# Design review: an antibody Fv against a bacterial WYL domain-containing protein

The target is a bacterial WYL domain-containing protein, and the sequence used here may be a single domain of it.

Target sequence: MVHLKVRFNRRAAFRVYDELNTNITEDEDGNLYTEIEIPNDYNLYNYVFFFGDLVEVLEPEEIRIKIKKMINKIAQKYIT

Starting Fv: VH: EVQLQESGPSLVKPSQTLSLTCSVTGDSITRYRASWIRKFPGNKLEYMGYIGRRGRTLYHPSLKSRISITRDTSKNQYYLQLNSVTTEDTATYYCASLHQGVWGAGTTVTVSS VL: DIVLTQSPATLSVTPGDSVSLSCRASQSVSHFLHWYQQKSHESPRLLIKYAKFLMSGIPSRFSGSGSGTDFTLSINSVETEDFGMYFCQQSESKLFTFGGGTKLEIK

Backbone model:
């Protein structure tokens, strides 16, 4: 299990409030901040990529680096 | 479970100020964003605006000069104030926490001489 | 603001019929489009979020589809409790807007 601090784009709010049973804080633009516990395996990538660009992992840095590496691998498949 | 209930006058004269209260039970309003929505005769809905969890507001541009949405966290209430009303402001007014799918029962306000 | 145009304005059907309700947006809202039901003397109820995801407790005869500017709410085999108003609502903008509604009524 890894403890993540995450930010969701405001457009995800109907899903976030429906699916997360956590303490959620909004910023002035309606973006949603919360903390989640998730297995540090492929399920973490499945969760994050399900939201697409509507989610950002803020902490911990090691997870941000893992996500960046996976995104680079994905992007290489679409370079012509 | 969170519940919302609107209250206020059912009749307001043209040029006066419409003032409504949204009373919240079951949780603190500091945890929610609240919206005001109205339904006109003829079943049209208009999103009037919201107040965020930290008190910041957003208003429909057509109402911006006349509307005020406020709250009192000690009373666990939200408020709608609409100035200089006309007969076109006759509607059923709702407060809602839209992202949680929670609406008040609505209160009907008639603007008439 | 983003204008949502619903059609038809009224849809008269017999229970058991299958129907489709249209919502068209004046500009792309991607998939940030939601459907509400409002029965007489009740508050609106969220049926479908993000174009196609049914809310908990909503019967499977309801479904949604579409993205961008064209969206459809479908009801397979209408039941008597389904009659009422249906609204679409977009959350692409911070300023939400609703469609003009479709009245589903008994023939």
């Amino acid at each position: 299990m890894v403890h993540l601090k995450v930010r969701f784009n405001r457009r995800a709010a109907f899903r976030v409030y429906d699916e997360l049973n956590t303490n959620i804080t909004e910023d002035e633009d309606g973006n949603l901040y919360t903390e989640i516990e998730i297995p540090n395996d492929y399920n973490l990538y499945n969760y994050v990529f399900f939201f697409g660009d509507l989610v950002e992992v803020l902490e911990p840095e090691e997870i941000r680096i893992k996500i960046k590496k996976m995104i680079n691998k994905i992007a290489q498949k679409y370079i012509t | 479970e969170v519940q919302l209930q609107e209250s206020g006058p059912s009749l307001v004269k043209p040029s006066q100020t419409l003032s409504l209260t949204c009373s919240v039970t079951g949780d603190s309003i500091t945890r929610y964003r609240a919206s005001w929505i109205r339904k006109f005769p003829g079943n049209k809905l208009e999103y009037m605006g919201y107040i965020g969890r930290r008190g910041r507001t957003l208003y429909h541009p057509s109402l911006k000069s006349r509307i005020s949405i406020t709250r009192d966290t000690s009373k666990n209430q939200y408020y709608l104030q609409l100035n200089s009303v006309t007969t076109e402001d006759t509607a059923t007014y709702y407060c809602a926490s839209l992202h949680q799918g929670v609406w008040g029962a609505g209160t009907t306000v008639t603007v008439s001489s | 603001d983003i204008v949502l145009t619903q059609s038809p304005a009224t849809l008269s059907v017999t229970p058991g019929d299958s129907v489709s309700l249209s919502c068209r947006a004046s500009q792309s809202v991607s998939h940030f489009l939601h459907w509400y039901q409002q029965k007489s003397h009740e508050s609106p109820r969220l049926l479908i979020k993000y174009a196609k995801f049914l809310m908990s407790g909503i019967p499977s005869r309801f479904s949604g589809s579409g993205s961008g500017t064209d969206f459809t709410l479908s009801i397979n085999s209408v039941e008597t409790e389904d009659f009422g108003m249906y609204f679409c609502q977009q959350s692409e903008s911070k300023l939400f807007t609703f469609g003009g509604g479709t009245k589903l009524e008994i023939k």

The site combines helical residues (R10 to R15, Y17, D18 and F50) with a stretch of strand and loop from N23 to G30, plus the loop residue L54. It presents arginines, aromatic rings and an acidic run from E26 to D29.

Binder residues are marked HC for the heavy chain or LC for the light chain, and unmarked residues belong to the target. Numbering is sequential along each chain and follows no antibody scheme. All structures and binding outcomes here come from computation, and none has been measured. Each design mutates the template, meaning the best design so far.

## LC Y50K

LC Y50, in CDR-L2, hydrogen bonds to the backbone of R11, A12, F14 and R15 and rests against A12, F14 and R15. Compared with the starting template, the lysine variant is predicted to bind far worse. It yields no reliable pose, so its contacts are unknown. A flexible cation is probably a poor substitute for a ring fitted against an arginine-bearing helix. The tyrosine stays.

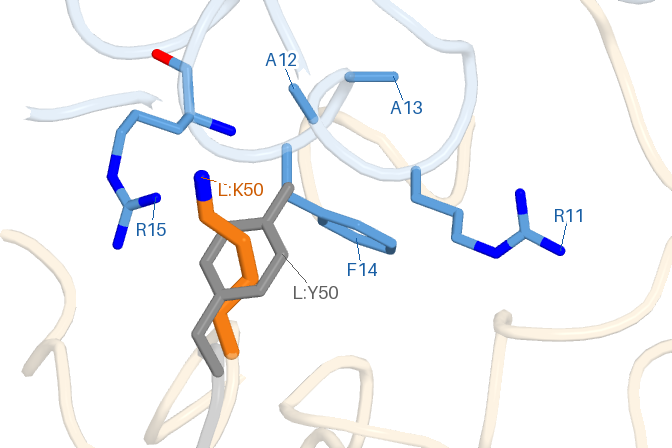
LC Y50K laid onto the template's pose, with the old side chain in gray, the new one in orange and target residues R11 to R15 in blue. In every panel, a dashed line is a polar contact in that particular model; a bond that most other predictions lack is treated as absent in the text.

## LC F53Y

LC F53, also in CDR-L2, only grazes R15. In the tyrosine variant, predicted recognition of the target improves over the template. The new ring touches R15 just as lightly, so the contacts do not explain the gain, although a hydroxyl may suit these polar surroundings. LC F53Y is carried forward.

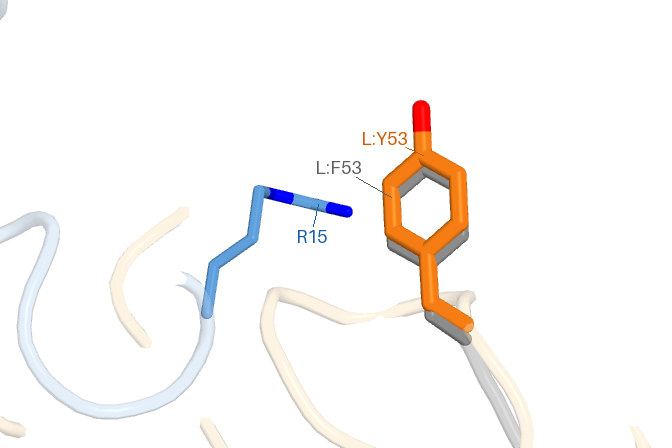
LC F53Y beside target R15.

## HC R33K and LC Y53W

HC R33 in CDR-H1 forms a salt bridge with E26, while LC Y53 brushes R15. With both mutations, the modelled association seems to deteriorate. HC K33 keeps the salt bridge, and LC W53 lies against R15 and F50. The added contact brings no net benefit, and the loss cannot be assigned to either mutation. Neither is kept.

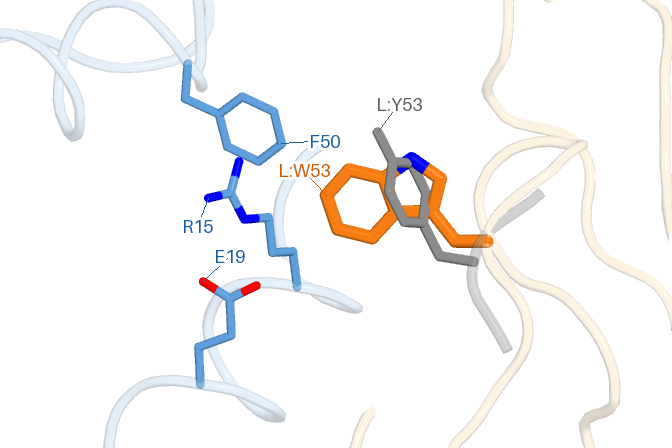
LC Y53W with target R15, E19 and F50.

## HC R31N and LC S91V

HC R31 in CDR-H1 makes marginal contact with N23, and LC S91 in CDR-L3 hydrogen bonds through its backbone to R10. The predicted outcome for engagement of the target is a large loss. No dependable pose emerges. A branched valine might distort CDR-L3, but the heavy-chain mutation could also be responsible. The template is unchanged.

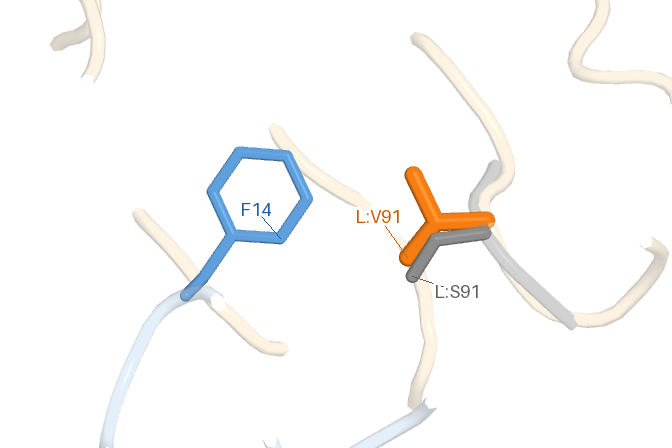
LC S91V laid onto the template's pose, near target F14.

## HC R56K and HC Q100H

HC R56 in CDR-H2 lies against E28 and forms a salt bridge with it, while HC Q100 in CDR-H3 just reaches Y17. The binder with both mutations is predicted to outbind the template. HC K56 still touches E28 but pairs its charge with D29, and HC H100 settles against Y17. Either the shifted salt bridge or the contact between rings could account for the gain. Both mutations enter the template.

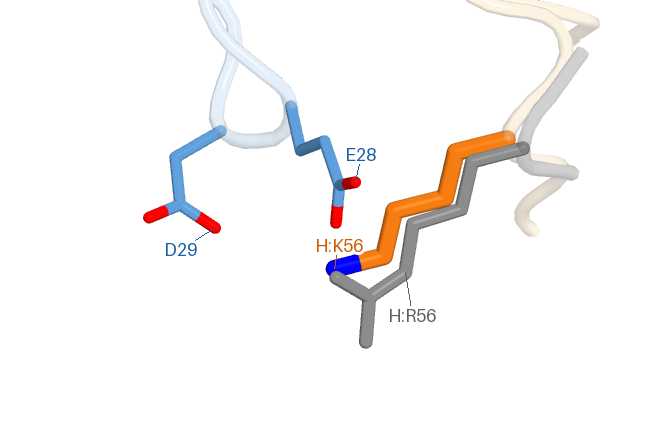
HC R56K beside target E28 and D29.

## LC H34L

LC H34 in CDR-L1 sits against F14. Set against the template, the leucine variant's computed binding is far worse. Leucine also touches F14, so the contacts leave the drop unexplained. The flat shape or polarity of histidine may matter here in a way that hydrophobic bulk cannot replace. The histidine is retained.

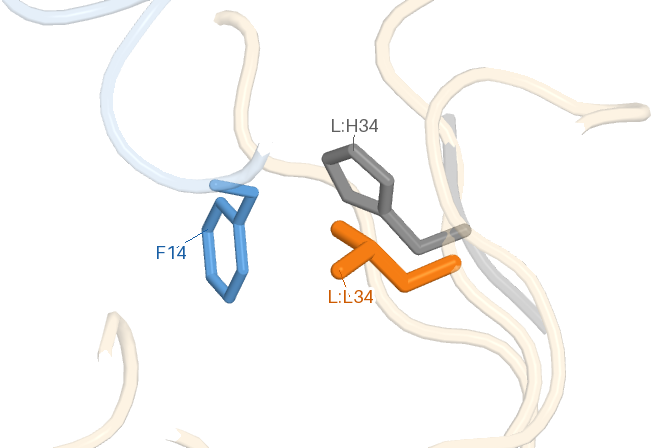
LC H34L next to target F14.

## HC L98S and LC E92G

HC L98 in CDR-H3 skims F14. LC E92 in CDR-L3 lies along R11, forms a salt bridge with it, and hydrogen bonds through its own backbone to R10 and R11. In the double variant, predicted recognition is much poorer than in the template, and the complex cannot be placed with confidence. Glycine cannot make the salt bridge and may loosen the loop, while serine removes hydrophobic surface near F14. Their effects cannot be separated, and both are dropped.

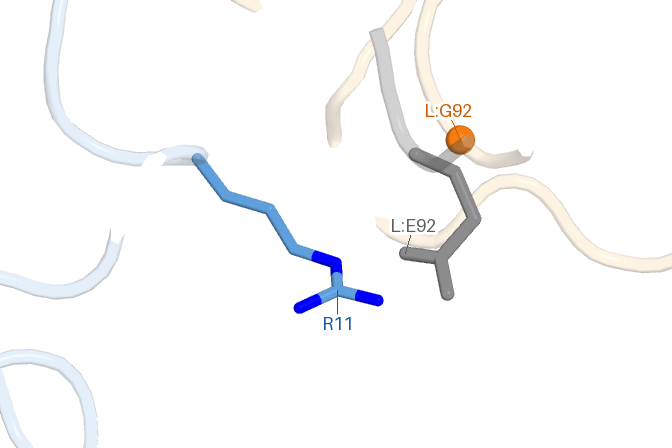
LC E92G laid onto the template's pose, beside target R11.

## HC R53Q

HC R53 in CDR-H2 hydrogen bonds to Y17 and the I24 backbone and touches E26. With glutamine, the modelled association seems to improve. HC Q53 bonds to the backbone of both I24 and E26 and rests on T25 and E26, although the Y17 bond and the salt bridge from HC K56 to D29 disappear. An amide can both donate and accept hydrogen bonds, which probably suits this exposed backbone. HC R53Q joins the template.

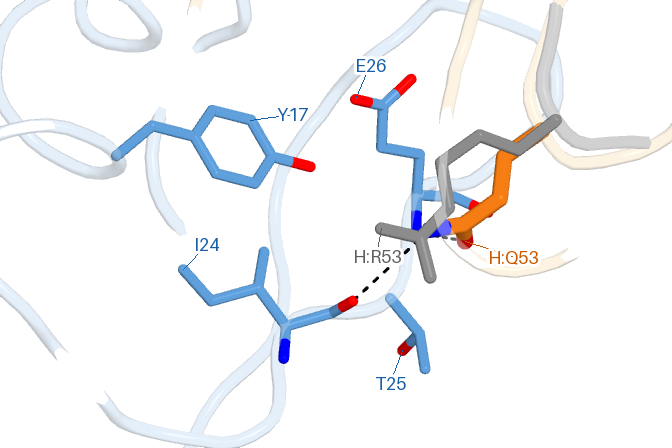
HC R53Q with target Y17, I24, T25 and E26.

## LC Y50R

LC Y50 still holds its hydrogen bonds to the backbone of R11, A12, F14 and R15. The predicted outcome of arginine here is a loss of engagement. LC R50 touches R15, bringing like charges together, and makes none of those bonds. LC L46 and LC K49 also lose contact with F14. The missing bonds are the likely cause, perhaps compounded by repulsion, and the mutation is discarded.

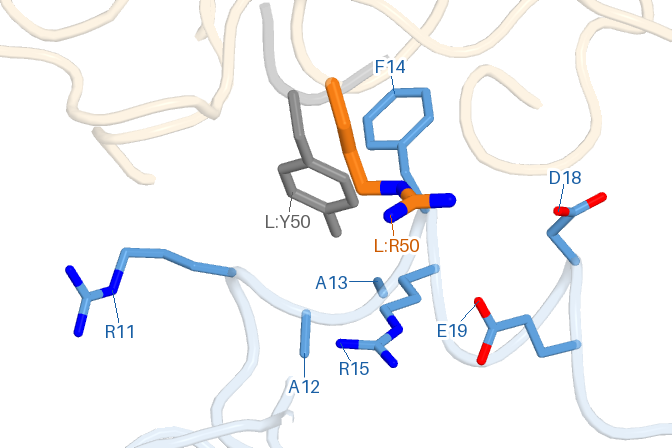
LC Y50R with target R11 to R15, D18 and E19.

## HC Q53K

HC Q53 bonds to the I24 and E26 backbone and contacts T25 and E26. The binder with lysine is predicted to underperform the template. HC K53 behaves much like the earlier arginine, bonding to Y17 and the I24 backbone but missing the E26 backbone. This supports the inference that an amide fits better here than a long cation, despite the acidic neighbors. Glutamine stays.

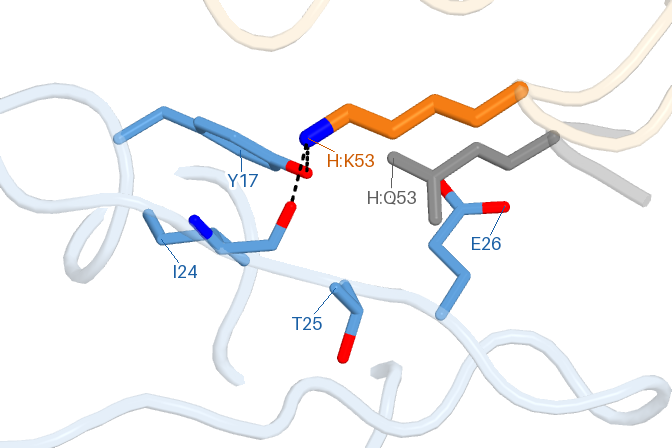
HC Q53K among target Y17, I24, T25 and E26.

## LC Y50V

This mutation puts a small hydrophobic residue where LC Y50 bonds to the helix backbone and covers A12, F14 and R15. Relative to the template, its computed binding is worse. LC V50 touches only R15, and LC E92 loses part of its hold on R11. Since valine is neutral, added charge alone is unlikely to explain the losses at this position. The template keeps its tyrosine.

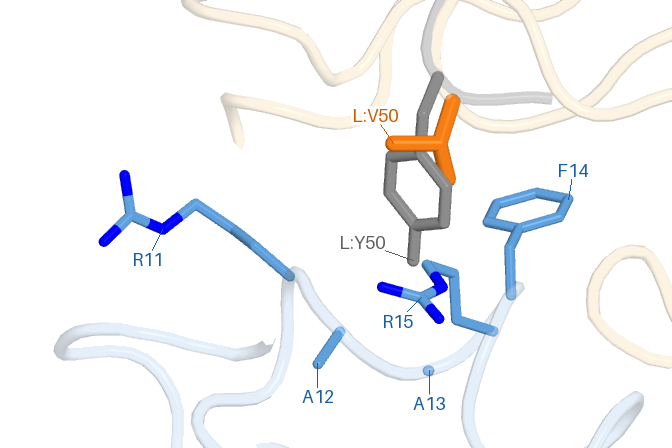
LC Y50V beside target R11 to R15.

## HC L98A and LC Q89W

In the current template, HC L98 rests against F14, which LC Q89 in CDR-L3 scarcely reaches. In the double variant, predicted recognition is far poorer. LC W89 contacts F14, but HC A98 has no stable contact with the target. CDR-H2 also loosens, as HC Q53 leaves T25 and HC R54 loses the E26 backbone and D27. Redistributing bulk around F14 may shift how the two chains sit on the target. Neither mutation is adopted.

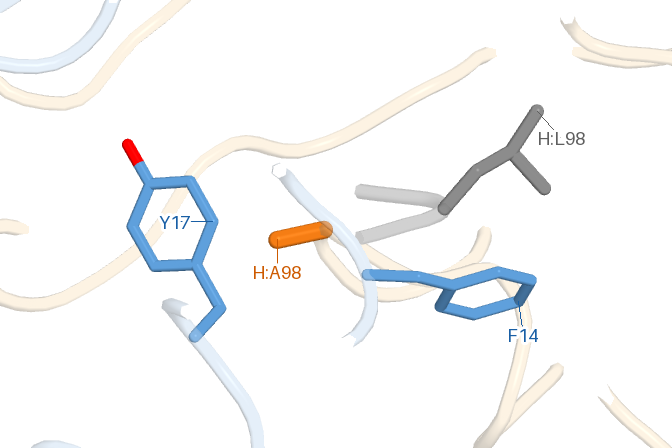
HC L98A with target F14 and Y17.

## LC F32V

LC F32 in CDR-L1 spans R11 and L54. With valine, the modelled association seems to weaken. LC V32 keeps R11 but no longer reaches L54, and the contacts of HC R54 with D27 and LC Y53 with R15 also go. The larger ring is probably needed to cover both R11 and L54, and it is retained.

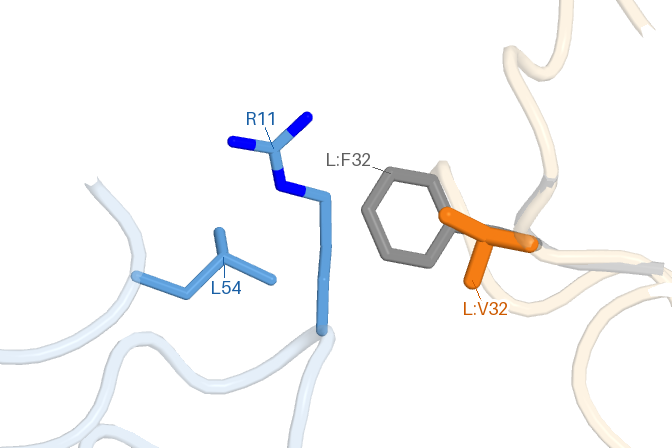
LC F32V with target R11 and L54.

## LC Y50H and LC S93P

LC Y50 bonds along the helix backbone, while LC S93 in CDR-L3 has only a glancing contact with R10. The predicted result for target engagement is a loss. LC H50 touches A12 and R15 but keeps only the backbone bond to R11, and LC P93 remains marginal. A new salt bridge from LC K49 to E19 appears not to compensate. The lost bonds echo the other replacements of LC Y50, although proline may contribute. The pair is set aside.

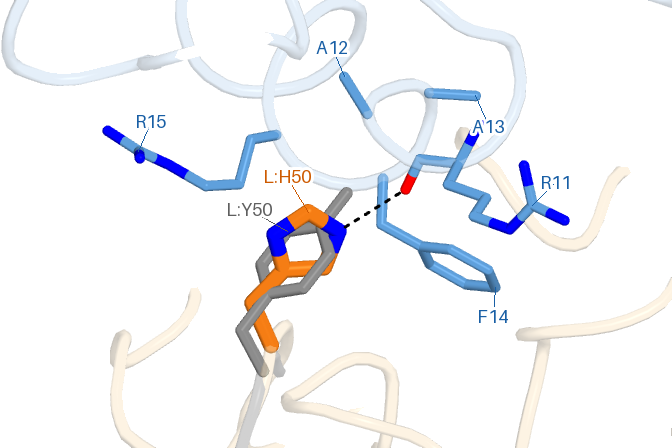
LC Y50H beside target R11 to R15.

## HC K56Y

HC K56 now touches E28 without forming a salt bridge. Compared with the template, the tyrosine variant's predicted binding is about equivalent. HC Y56 also lies against E28, suggesting that this position does not require a positive charge. With no gain, the lysine stays.

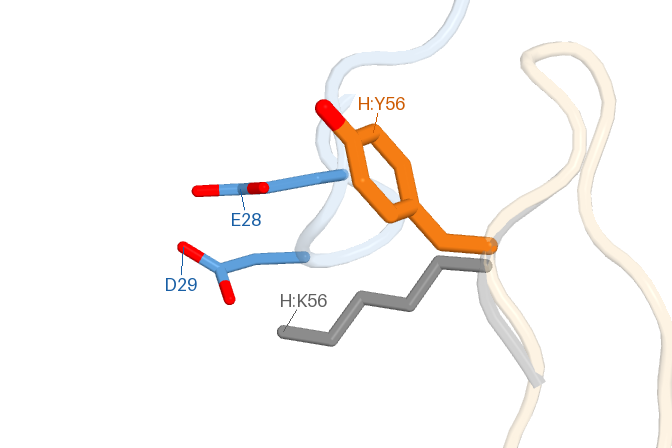
HC K56Y near target E28 and D29.

## LC Y53S and LC K94S

LC Y53 now rests on R15, while LC K94 in CDR-L3 contacts R10 and forms a salt bridge with D29. In the double-serine variant, predicted recognition is about equal to the template's. LC S53 hydrogen bonds to R15, LC S94 hydrogen bonds to R10, and HC K56 regains its salt bridge with D29. These polar contacts may offset those removed. The template stands.

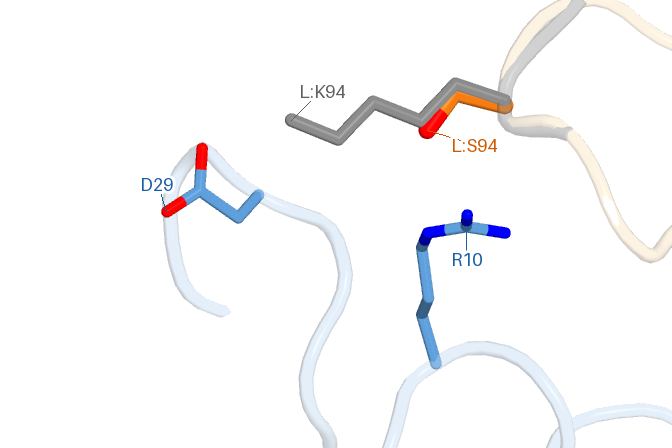
LC K94S with target R10 and D29.

## HC Q53K and HC H99N

HC Q53 bonds to the I24 and E26 backbone, and HC H99 in CDR-H3 nestles against A13, F14 and Y17. The binder with both mutations is predicted to fall far short of the template, and it has no trustworthy pose. HC Q53K alone gives a smaller loss, so HC H99N probably adds to the damage by removing a ring from this aromatic patch. Neither is carried forward.

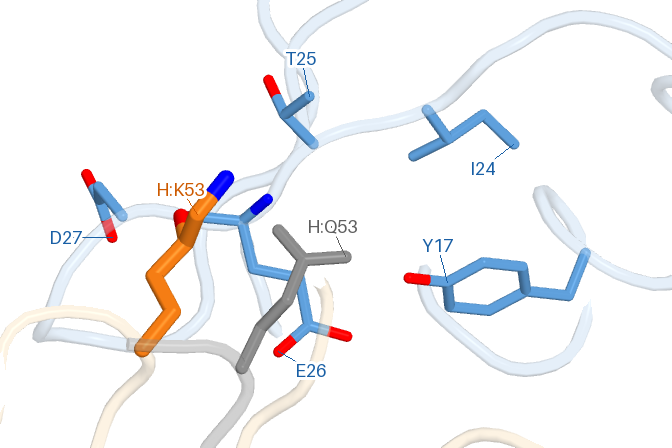
HC Q53K with target Y17 and I24 to D27.

## The final design and what the target asks of a binder

The best design carries LC F53Y, HC R56K, HC Q100H and HC R53Q. It is predicted to bind far better than the starting Fv, and its interface is modelled with confidence.

Final sequence: VH: EVQLQESGPSLVKPSQTLSLTCSVTGDSITRYRASWIRKFPGNKLEYMGYIGQRGKTLYHPSLKSRISITRDTSKNQYYLQLNSVTTEDTATYYCASLHHGVWGAGTTVTVSS VL: DIVLTQSPATLSVTPGDSVSLSCRASQSVSHFLHWYQQKSHESPRLLIKYAKYLMSGIPSRFSGSGSGTDFTLSINSVETEDFGMYFCQQSESKLFTFGGGTKLEIK

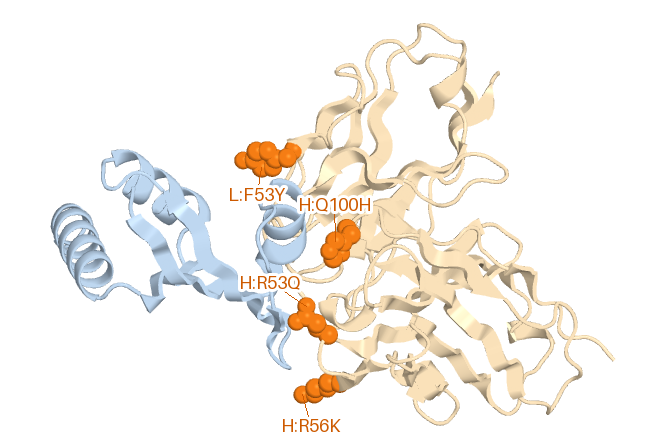
The whole final complex, with the target in pale blue, the binder in pale orange and side chains that differ from the start as orange spheres.

On the helical part of the site, the predictions favor well-fitted rings. Tyrosine at LC 50 bonds to the target backbone and is preferred over every replacement tried. Histidine at LC 34 meets F14, and phenylalanine at LC 32 spans R11 and L54. HC L98 and HC H99 around F14, HC H100 against Y17, and the acidic LC E92 at R11 also look worth keeping, although their evidence comes from paired mutations.

Along the acidic stretch, the predictions favor a neutral amide at HC 53 that can bond to the I24 and E26 backbone. There is more freedom at HC 56, which accepts lysine or tyrosine, and at LC 53 and LC 94, which tolerate serine when changed together. Tyrosine is still preferred to phenylalanine at LC 53.

The predictions argue against cations at LC 50 or HC 53, aliphatic replacements for the rings at LC 32, LC 34 and LC 50, and rearranging the bulk around F14. Extra contact or opposite charge alone does not ensure better predicted binding at this site, where shape and backbone hydrogen bonds appear to be the better guides.